Sequence edits to an antibody Fv against a phage protein

Target, a phage protein from Enterobacteriaceae (possibly a single domain): MEQHTFRLPLDGIDAQDKQQLSQLITRHAAIFERFVMSEFPDDRRYAYQPESFEILSLDDKQFTFRCLTHYFEPCCDRNMHDEHQYTVAYSREGDALVITLDETPWEVV

Starting Fv, heavy and light variable domains: VH: QVQLKESGPGLVAPSQSLSITCTVSGFSLTDYYVNWVRQPPGKGLEWLGMIYPGGFTSYNSALKSRLSISKDNSKSQVFLKMNSLHTDDTARYYCARSVLVAFDYWGQGTTLTVSS VL: DIQMTQSPASLSASVGETVTITCRASGNIDNLVAWYQQKQGKSPQLLVYYADNLEDGVPSRFSGSGSGTQYSLKINSLQPEDFGSYYCQHSYGLQRTFGGGTKLEIK

Predicted structure:
Amino acid sequence: MEQHTFRLPLDGIDAQDKQQLSQLITRHAAIFERFVMSEFPDDRRYAYQPESFEILSLDDKQFTFRCLTHYFEPCCDRNMHDEHQYTVAYSREGDALVITLDETPWEVV
Amino acid sequence: QVQLKESGPGLVAPSQSLSITCTVSGFSLTDYYVNWVRQPPGKGLEWLGMIYPGGFTSYNSALKSRLSISKDNSKSQVFLKMNSLHTDDTARYYCARSVLVAFDYWGQGTTLTVSS
Amino acid sequence: DIQMTQSPASLSASVGETVTITCRASGNIDNLVAWYQQKQGKSPQLLVYYADNLEDGVPSRFSGSGSGTQYSLKINSLQPEDFGSYYCQHSYGLQRTFGGGTKLEIK
């Protein structure tokens, strides 16, 4: 189990303001790289695209986001993007938004 | 206060290119998405495309080959370019801000007429 | 691409009545629906997002509902200032698509 807990400073943001929370999380889109890439362990053809990060919904306990991965293979003439959607829990601890991600690499079962 | 304002050429000949600028104030382009939407006279709304805070773009599938959206975060400007104009591209062009996938603030729009 | 079919195209009602406008998506859009009001000669204004969340400053007589492929905007106790055009819009995937619009006229 490879879990990582991220603490995002609220810096005066109202934790009840969905729009401001969405913006805070979006500014930290890079933290999701290992979480998103966990399903492609050791596959250098895939790369996470944090600039494509978009929060679709957010409530008091969780949010849902969409992002892209870029697939490149030398035999292909076109850039390929795959869309992914995830629902992630969050909480508040003091002046921080707390997100715990399961970054465990996927295995064939 | 959040504001968006479109500026463009007004009248353009067929086959030429359109360039419209959306100037924003009251928010940062690194925090919000900006969308382009048009409305032909007496008709409904048509989404053209968007640019993400991080610079990713997506486009209306039917128009993608003719569209380009870019921005300059430091100047608070978003740019729409459309190539190979037809008379059917005559419309009012809006830019609109979004977060949580809804368009909460719109510019007043700018009219483009494509006529020979 | 997912299409939005909005109905009715036009609607007449009296002040005080309740009206409902519907949108049907050609595939599941996971509540990623917004509703807009556009008065003649003006820019659209957001009313509802994520199917049923009312935008701040919008009167409580407006409400959204629905799930899956079918969504509705309801206006209770219609007021004279409510006339104009209404649009639904999905934001599923990388596309955004508006419905064809509903022109609401007050009798």

The site comprised a helix running from Lys18 to Arg27, the Glu51 to Leu58 segment that leads into a strand, and further strand residues including Arg66, Leu68, Glu83 and Gln85. Heavy-chain loops met the helix and the region around Glu54, while the light chain reached Leu56, Ser57, Glu54 and Arg66. Binder residues carry the prefix H: or L:, target residues have none, and numbering is sequential along each chain.

All structures and effects on binding were computed, not measured. Each mutant was built from and compared with the reference, the best design up to that point.

H:Y32N, in CDR-H1, ranked better than the starting design and became the reference. The tyrosine had rested against Gln19 and Gln23 and hydrogen-bonded to the latter; asparagine kept only the hydrogen bond. H:Asp31 gained contact with Arg27, while H:Asp104 lost its bond to Gln19. A compact amide may suit this polar helix face better than a ring.

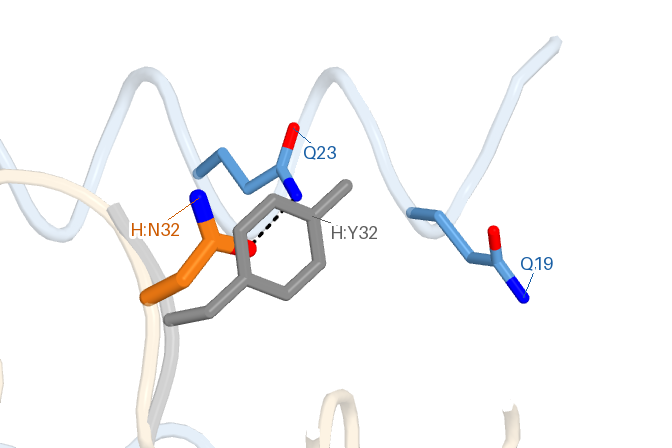
H:Y32N beside Gln19 and Gln23, with the old side chain gray, the new one orange and target residues blue. The close-ups each come from a single predicted structure, whose polar contacts are dashed; a bond that most other predictions lack is treated as absent in the text.

H:P53Y, in CDR-H2, ranked far worse. Proline had only grazed Thr26, whereas tyrosine lay against Thr26 and Glu51 and bonded to the Pro50 backbone. However, H:Tyr52 lost its hydrogen bond to Glu54, and H:Phe56 left Ser52 and Leu68. Replacing the rigid proline with a bulky ring probably unsettled the loop.

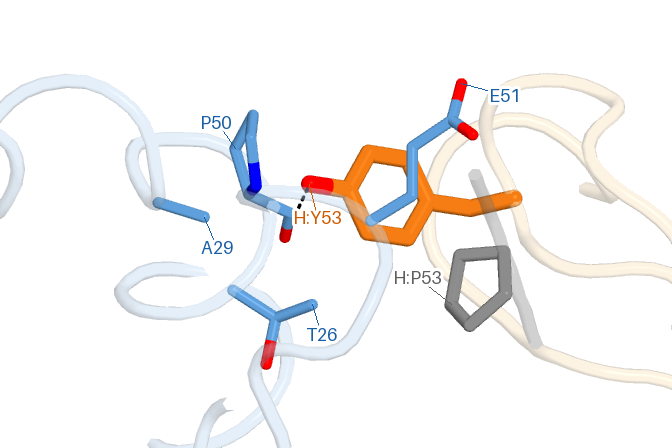
H:P53Y with Thr26, Ala29, Pro50 and Glu51.

The mutant combining H:F56L, L:L32N and L:G93Y underperformed badly in silico. H:Leu56 retained Glu51 and Ser52 but did not reach Leu68, and L:Asn32 hardly met Leu56, which the leucine had covered. L:Tyr93 kept the backbone bond to Arg66 and added contact with Glu83. H:Leu100 also withdrew from Lys18 and Ser22. Reduced hydrophobic contact was a plausible cause, though no edit was isolated.

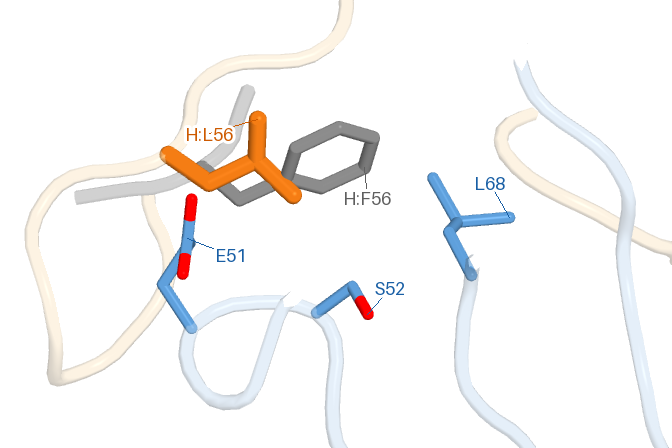
H:F56L with Glu51, Ser52 and Leu68.

Together, H:Y52G, H:R97K and L:R96Q were predicted to weaken binding greatly. Glycine gave up the tyrosine's contact with Ser52 and its hydrogen bonds to Glu54 and Arg66, and L:Gln96 lacked the arginine's salt bridge to Glu54. H:Lys97 stayed peripheral, like the arginine before it. Removing partners of Glu54 from both chains probably mattered most.

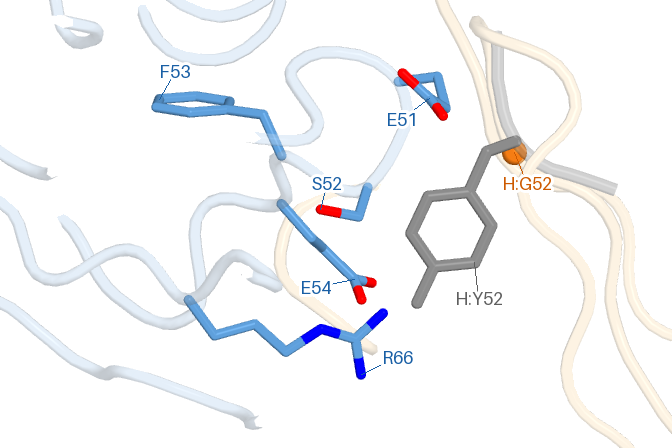
H:Y52G with Glu51 to Glu54 and Arg66.

H:Y52H alone ranked far below the reference. Histidine still touched Ser52 and bonded to the Glu51 backbone, but it no longer engaged Glu54 or Arg66. The shorter ring apparently could not span the same surface, and nothing else in this mutant made up the difference.

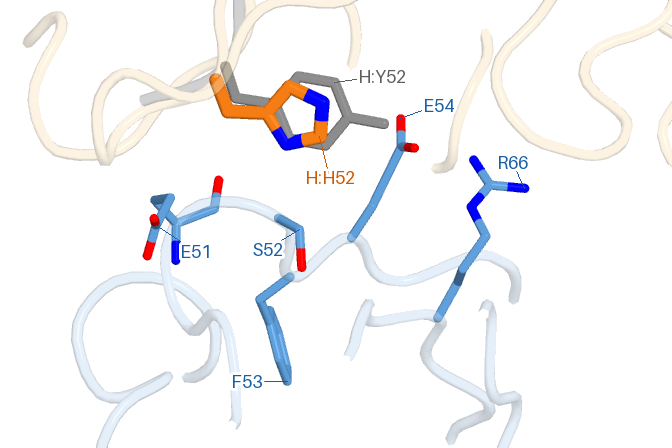
H:Y52H with Glu51 to Glu54 and Arg66.

Combining H:Y52H with L:L32E and L:L94Y left the ranking about unchanged. The histidine now touched Glu54, and L:Glu32 kept contact with Leu56 while forming a salt bridge to Arg66. Where L:Leu94 had been marginal, tyrosine nestled against Ser52, Arg66, Leu68 and Glu83 and bonded to the backbones of Ser52 and Cys67. The light-chain pair thus appeared to offset the histidine's cost, but the reference was retained.

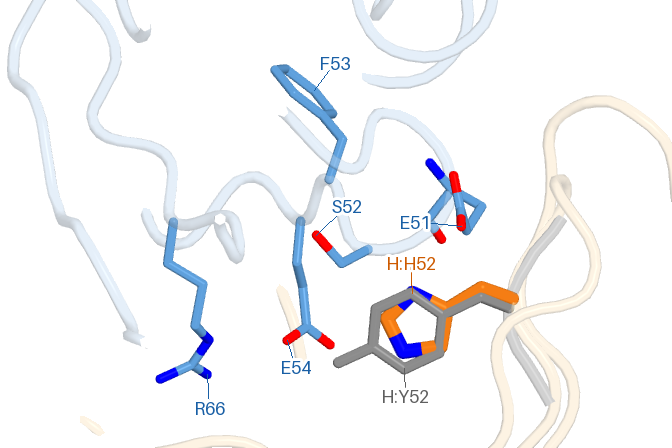
H:Y52H in the combined mutant, with Glu51 to Glu54 and Arg66.

H:Y33K, H:L100Y and L:L94D jointly underperformed the reference. H:Lys33 formed a salt bridge to Glu54 but lost the tyrosine's contact with Thr26 and its bond to the Phe53 backbone. H:Tyr100 lay along Ile55 to Ser57, abandoning the leucine's contacts with Lys18 and Ser22, and L:Asp94 only brushed Leu68. H:Tyr52 also lost its bond to Glu54. The new charge pair seemingly did not repay these losses.

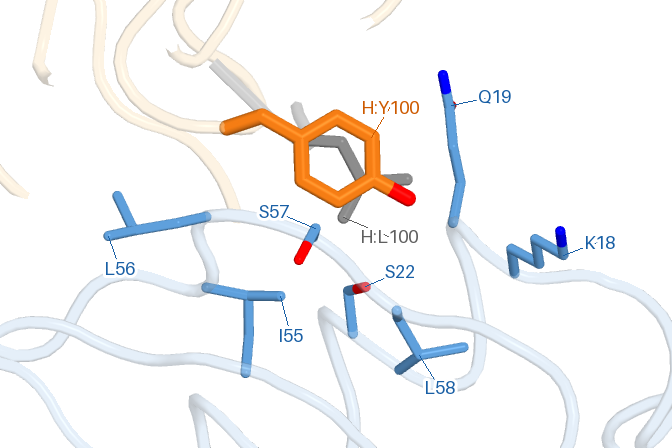
H:L100Y with Lys18, Gln19, Ser22 and Ile55 to Leu58.

A mutant carrying H:D31L, H:Y52K and L:R96K ranked far worse. No reliable complex was predicted, so its contacts could not be read. The edits removed the aspartate that paired with Arg27 and replaced both the tyrosine and the arginine that bonded to Glu54, leaving several possible causes.

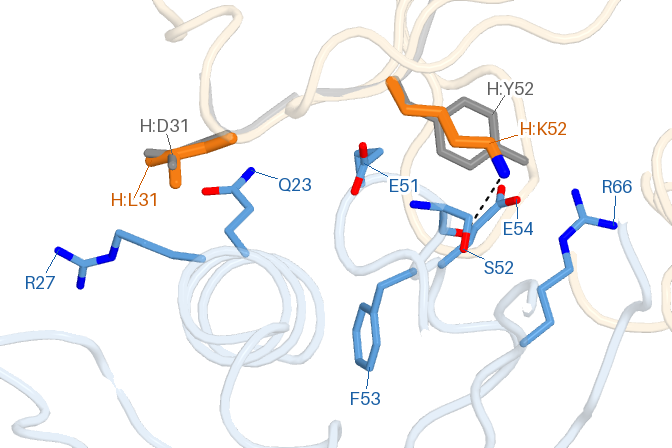
H:Y52K and H:D31L with Gln23, Arg27, Glu51 to Glu54 and Arg66.

Predicted binding weakened sharply with H:L100Q, in CDR-H3. Leucine had fitted between Lys18 and Ser22 on the helix and Ile55 and Ser57 on the strand; glutamine only skimmed these residues. The groove appeared to prefer a branched hydrophobic side chain to a flexible polar one.

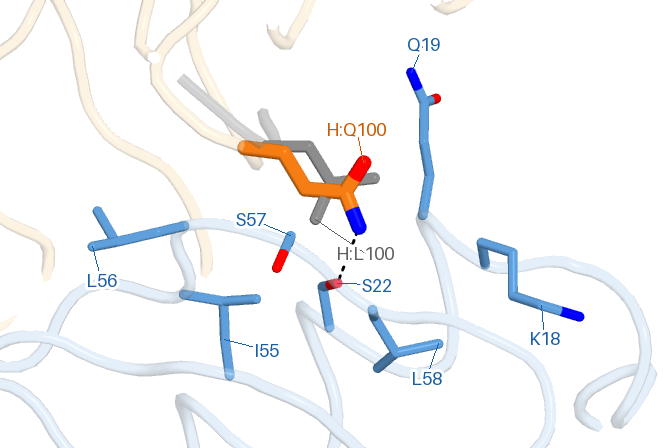
H:L100Q with Lys18, Gln19, Ser22 and Ile55 to Leu58.

At the next position, H:V101L ranked worse. Leucine touched Glu54 and Leu56 just as valine had, so the contacts did not explain the result. Space there may be too limited for a longer side chain.

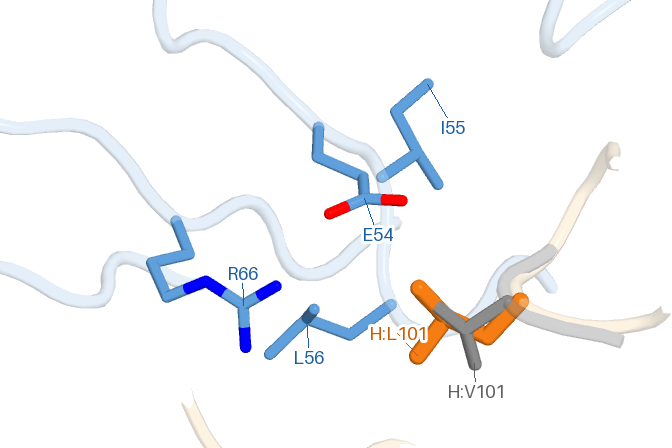
H:V101L with Glu54, Ile55, Leu56 and Arg66.

The mutant with L:N53E, L:Y92F and L:G93T outperformed the reference in silico and replaced it. In CDR-L2, glutamate turned a faint contact with Lys18 into a salt bridge. In CDR-L3, L:Phe92 made backbone hydrogen bonds to Arg66 and Gln85 where the tyrosine had made no stable contact, and L:Thr93 preserved the glycine's backbone bond to Arg66. L:Ser91 also gained a backbone bond to Arg66, and L:Leu94 settled against Arg66 and Leu68. Charge pairing and a better-seated loop may both have helped, but their shares were not separated.

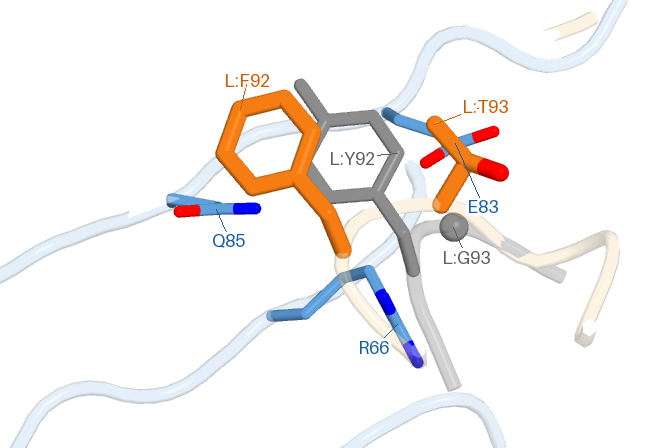
L:G93T and L:Y92F with Arg66, Glu83 and Gln85.

H:G54N ranked level with the new reference and was not kept. Asparagine reached Glu51, where glycine had made no lasting contact, and the L:Leu94 backbone bonded to Glu83. H:Tyr52 lost its bond to Glu54, so gains and losses may have cancelled.

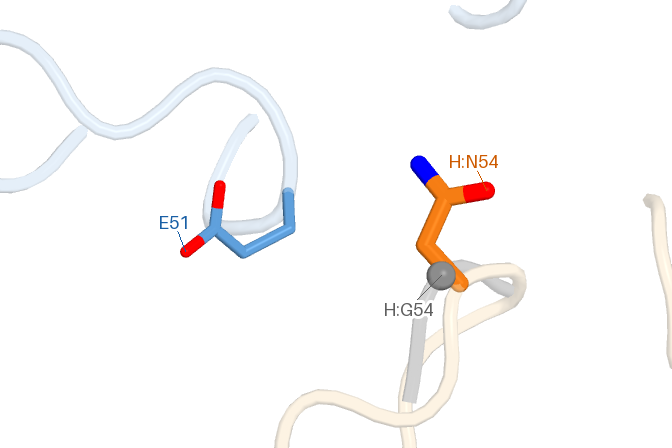
H:G54N beside Glu51.

L:R96S, in CDR-L3, was predicted to weaken binding severely, and no dependable placement of the Fv was found. The arginine had formed a salt bridge with Glu54, which a short, neutral serine cannot make. That pairing appeared to outweigh any repulsion from nearby Arg66.

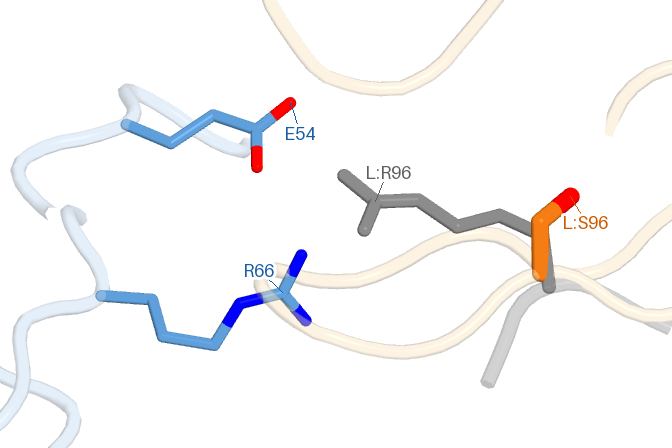
L:R96S overlaid on the reference pose, with Glu54 and Arg66.

H:G54N, H:V101A and H:F103M together made no clear difference to the ranking and were not adopted. The asparagine again met Glu51, and H:Tyr52 again lost its Glu54 bond. Alanine kept the valine's contact with Leu56 but not Glu54, and H:Leu100 left Ile55. Neither residue at H:103 held a contact with the target. A smaller side chain at H:101 seemed tolerable in this combination.

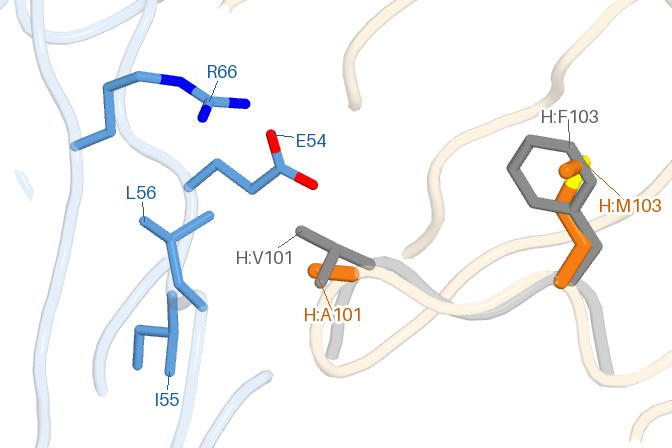
H:V101A and H:F103M with Glu54, Ile55, Leu56 and Arg66.

The combination of H:G54N, H:F103M and L:Q95L ranked far worse. None of these positions held a stable target contact before or after, yet the Fv shifted, separating H:Leu100 from Ser57 and L:Leu94 from Arg66. Because both heavy-chain edits had been tolerated alongside H:V101A, suspicion fell on L:Q95L, perhaps through the shape of CDR-L3, although it was not tested alone.

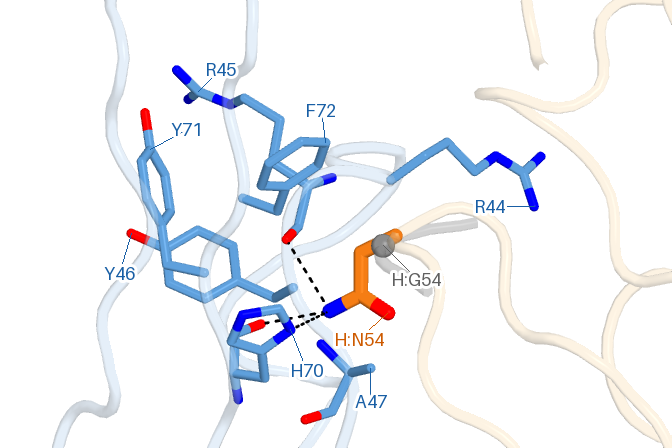
H:G54N with the reference Fv overlaid on the new pose, beside Arg44 to Ala47 and His70 to Phe72.

With H:V101T, predicted binding was essentially unchanged, and the reference stood. Threonine, similar to valine in size and branching, retained contact with Glu54 and Leu56. Size appeared to matter more here than strict hydrophobicity.

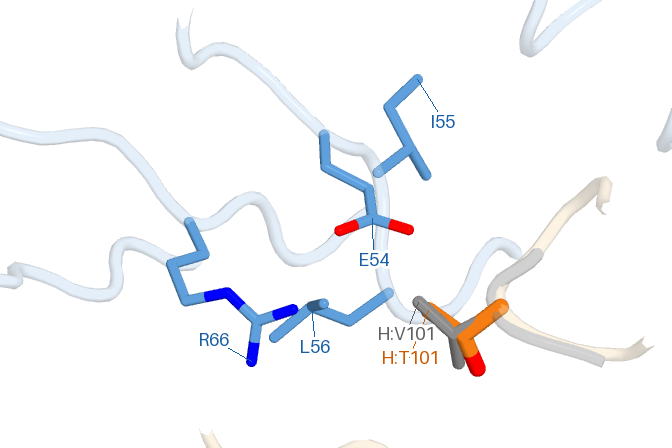
H:V101T with Glu54, Ile55, Leu56 and Arg66.

H:Y33E underperformed by a wide margin in silico. The tyrosine had lain against Glu54 and hydrogen-bonded to the Phe53 backbone. Glutamate lost that bond and placed a negative charge beside Glu54, so both repulsion and the missing ring were likely contributors.

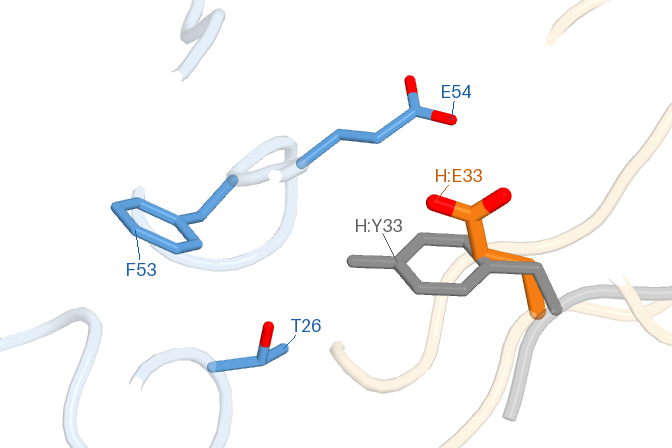
H:Y33E with Thr26, Phe53 and Glu54.

The best design carried H:Y32N, L:N53E, L:Y92F and L:G93T. It ranked far better than the starting Fv, and its interface was predicted with confidence.

Final sequence: VH: QVQLKESGPGLVAPSQSLSITCTVSGFSLTDNYVNWVRQPPGKGLEWLGMIYPGGFTSYNSALKSRLSISKDNSKSQVFLKMNSLHTDDTARYYCARSVLVAFDYWGQGTTLTVSS VL: DIQMTQSPASLSASVGETVTITCRASGNIDNLVAWYQQKQGKSPQLLVYYADELEDGVPSRFSGSGSGTQYSLKINSLQPEDFGSYYCQHSFTLQRTFGGGTKLEIK

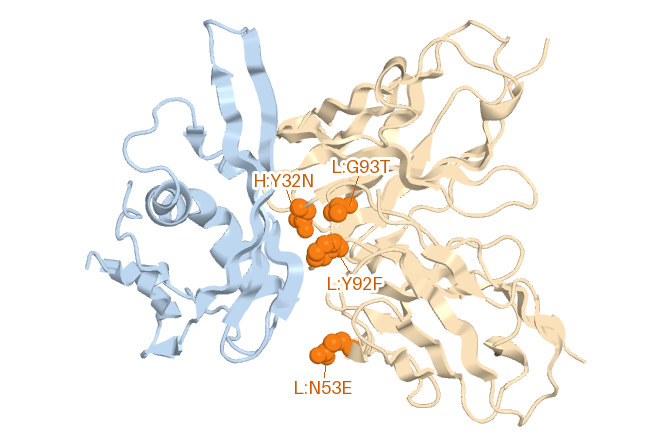
The final complex, with the target pale blue, the binder pale orange and side chains that differ from the start as orange spheres.

Overall, the predictions favored a binder organized around Glu54, with arginine at L:96 for the salt bridge and tyrosines at H:33 and H:52 alongside it. Histidine at H:52 was tolerated only together with L:L32E and L:L94Y. The groove between helix and strand suited leucine at H:100, with a small residue such as valine or threonine at H:101. Along the helix, the best design placed a compact amide at H:32 against Gln23 and acidic residues at H:31 and L:53 against Arg27 and Lys18. It also held Arg66 and Gln85 through the CDR-L3 backbone and covered Leu68 with H:Phe56 and L:Leu94. The predictions disfavored an acid at H:33, loss of the L:96 arginine, glutamine at H:100 and extra bulk at H:53 or H:101, and suggested caution even at loop positions that do not touch the target, such as L:95.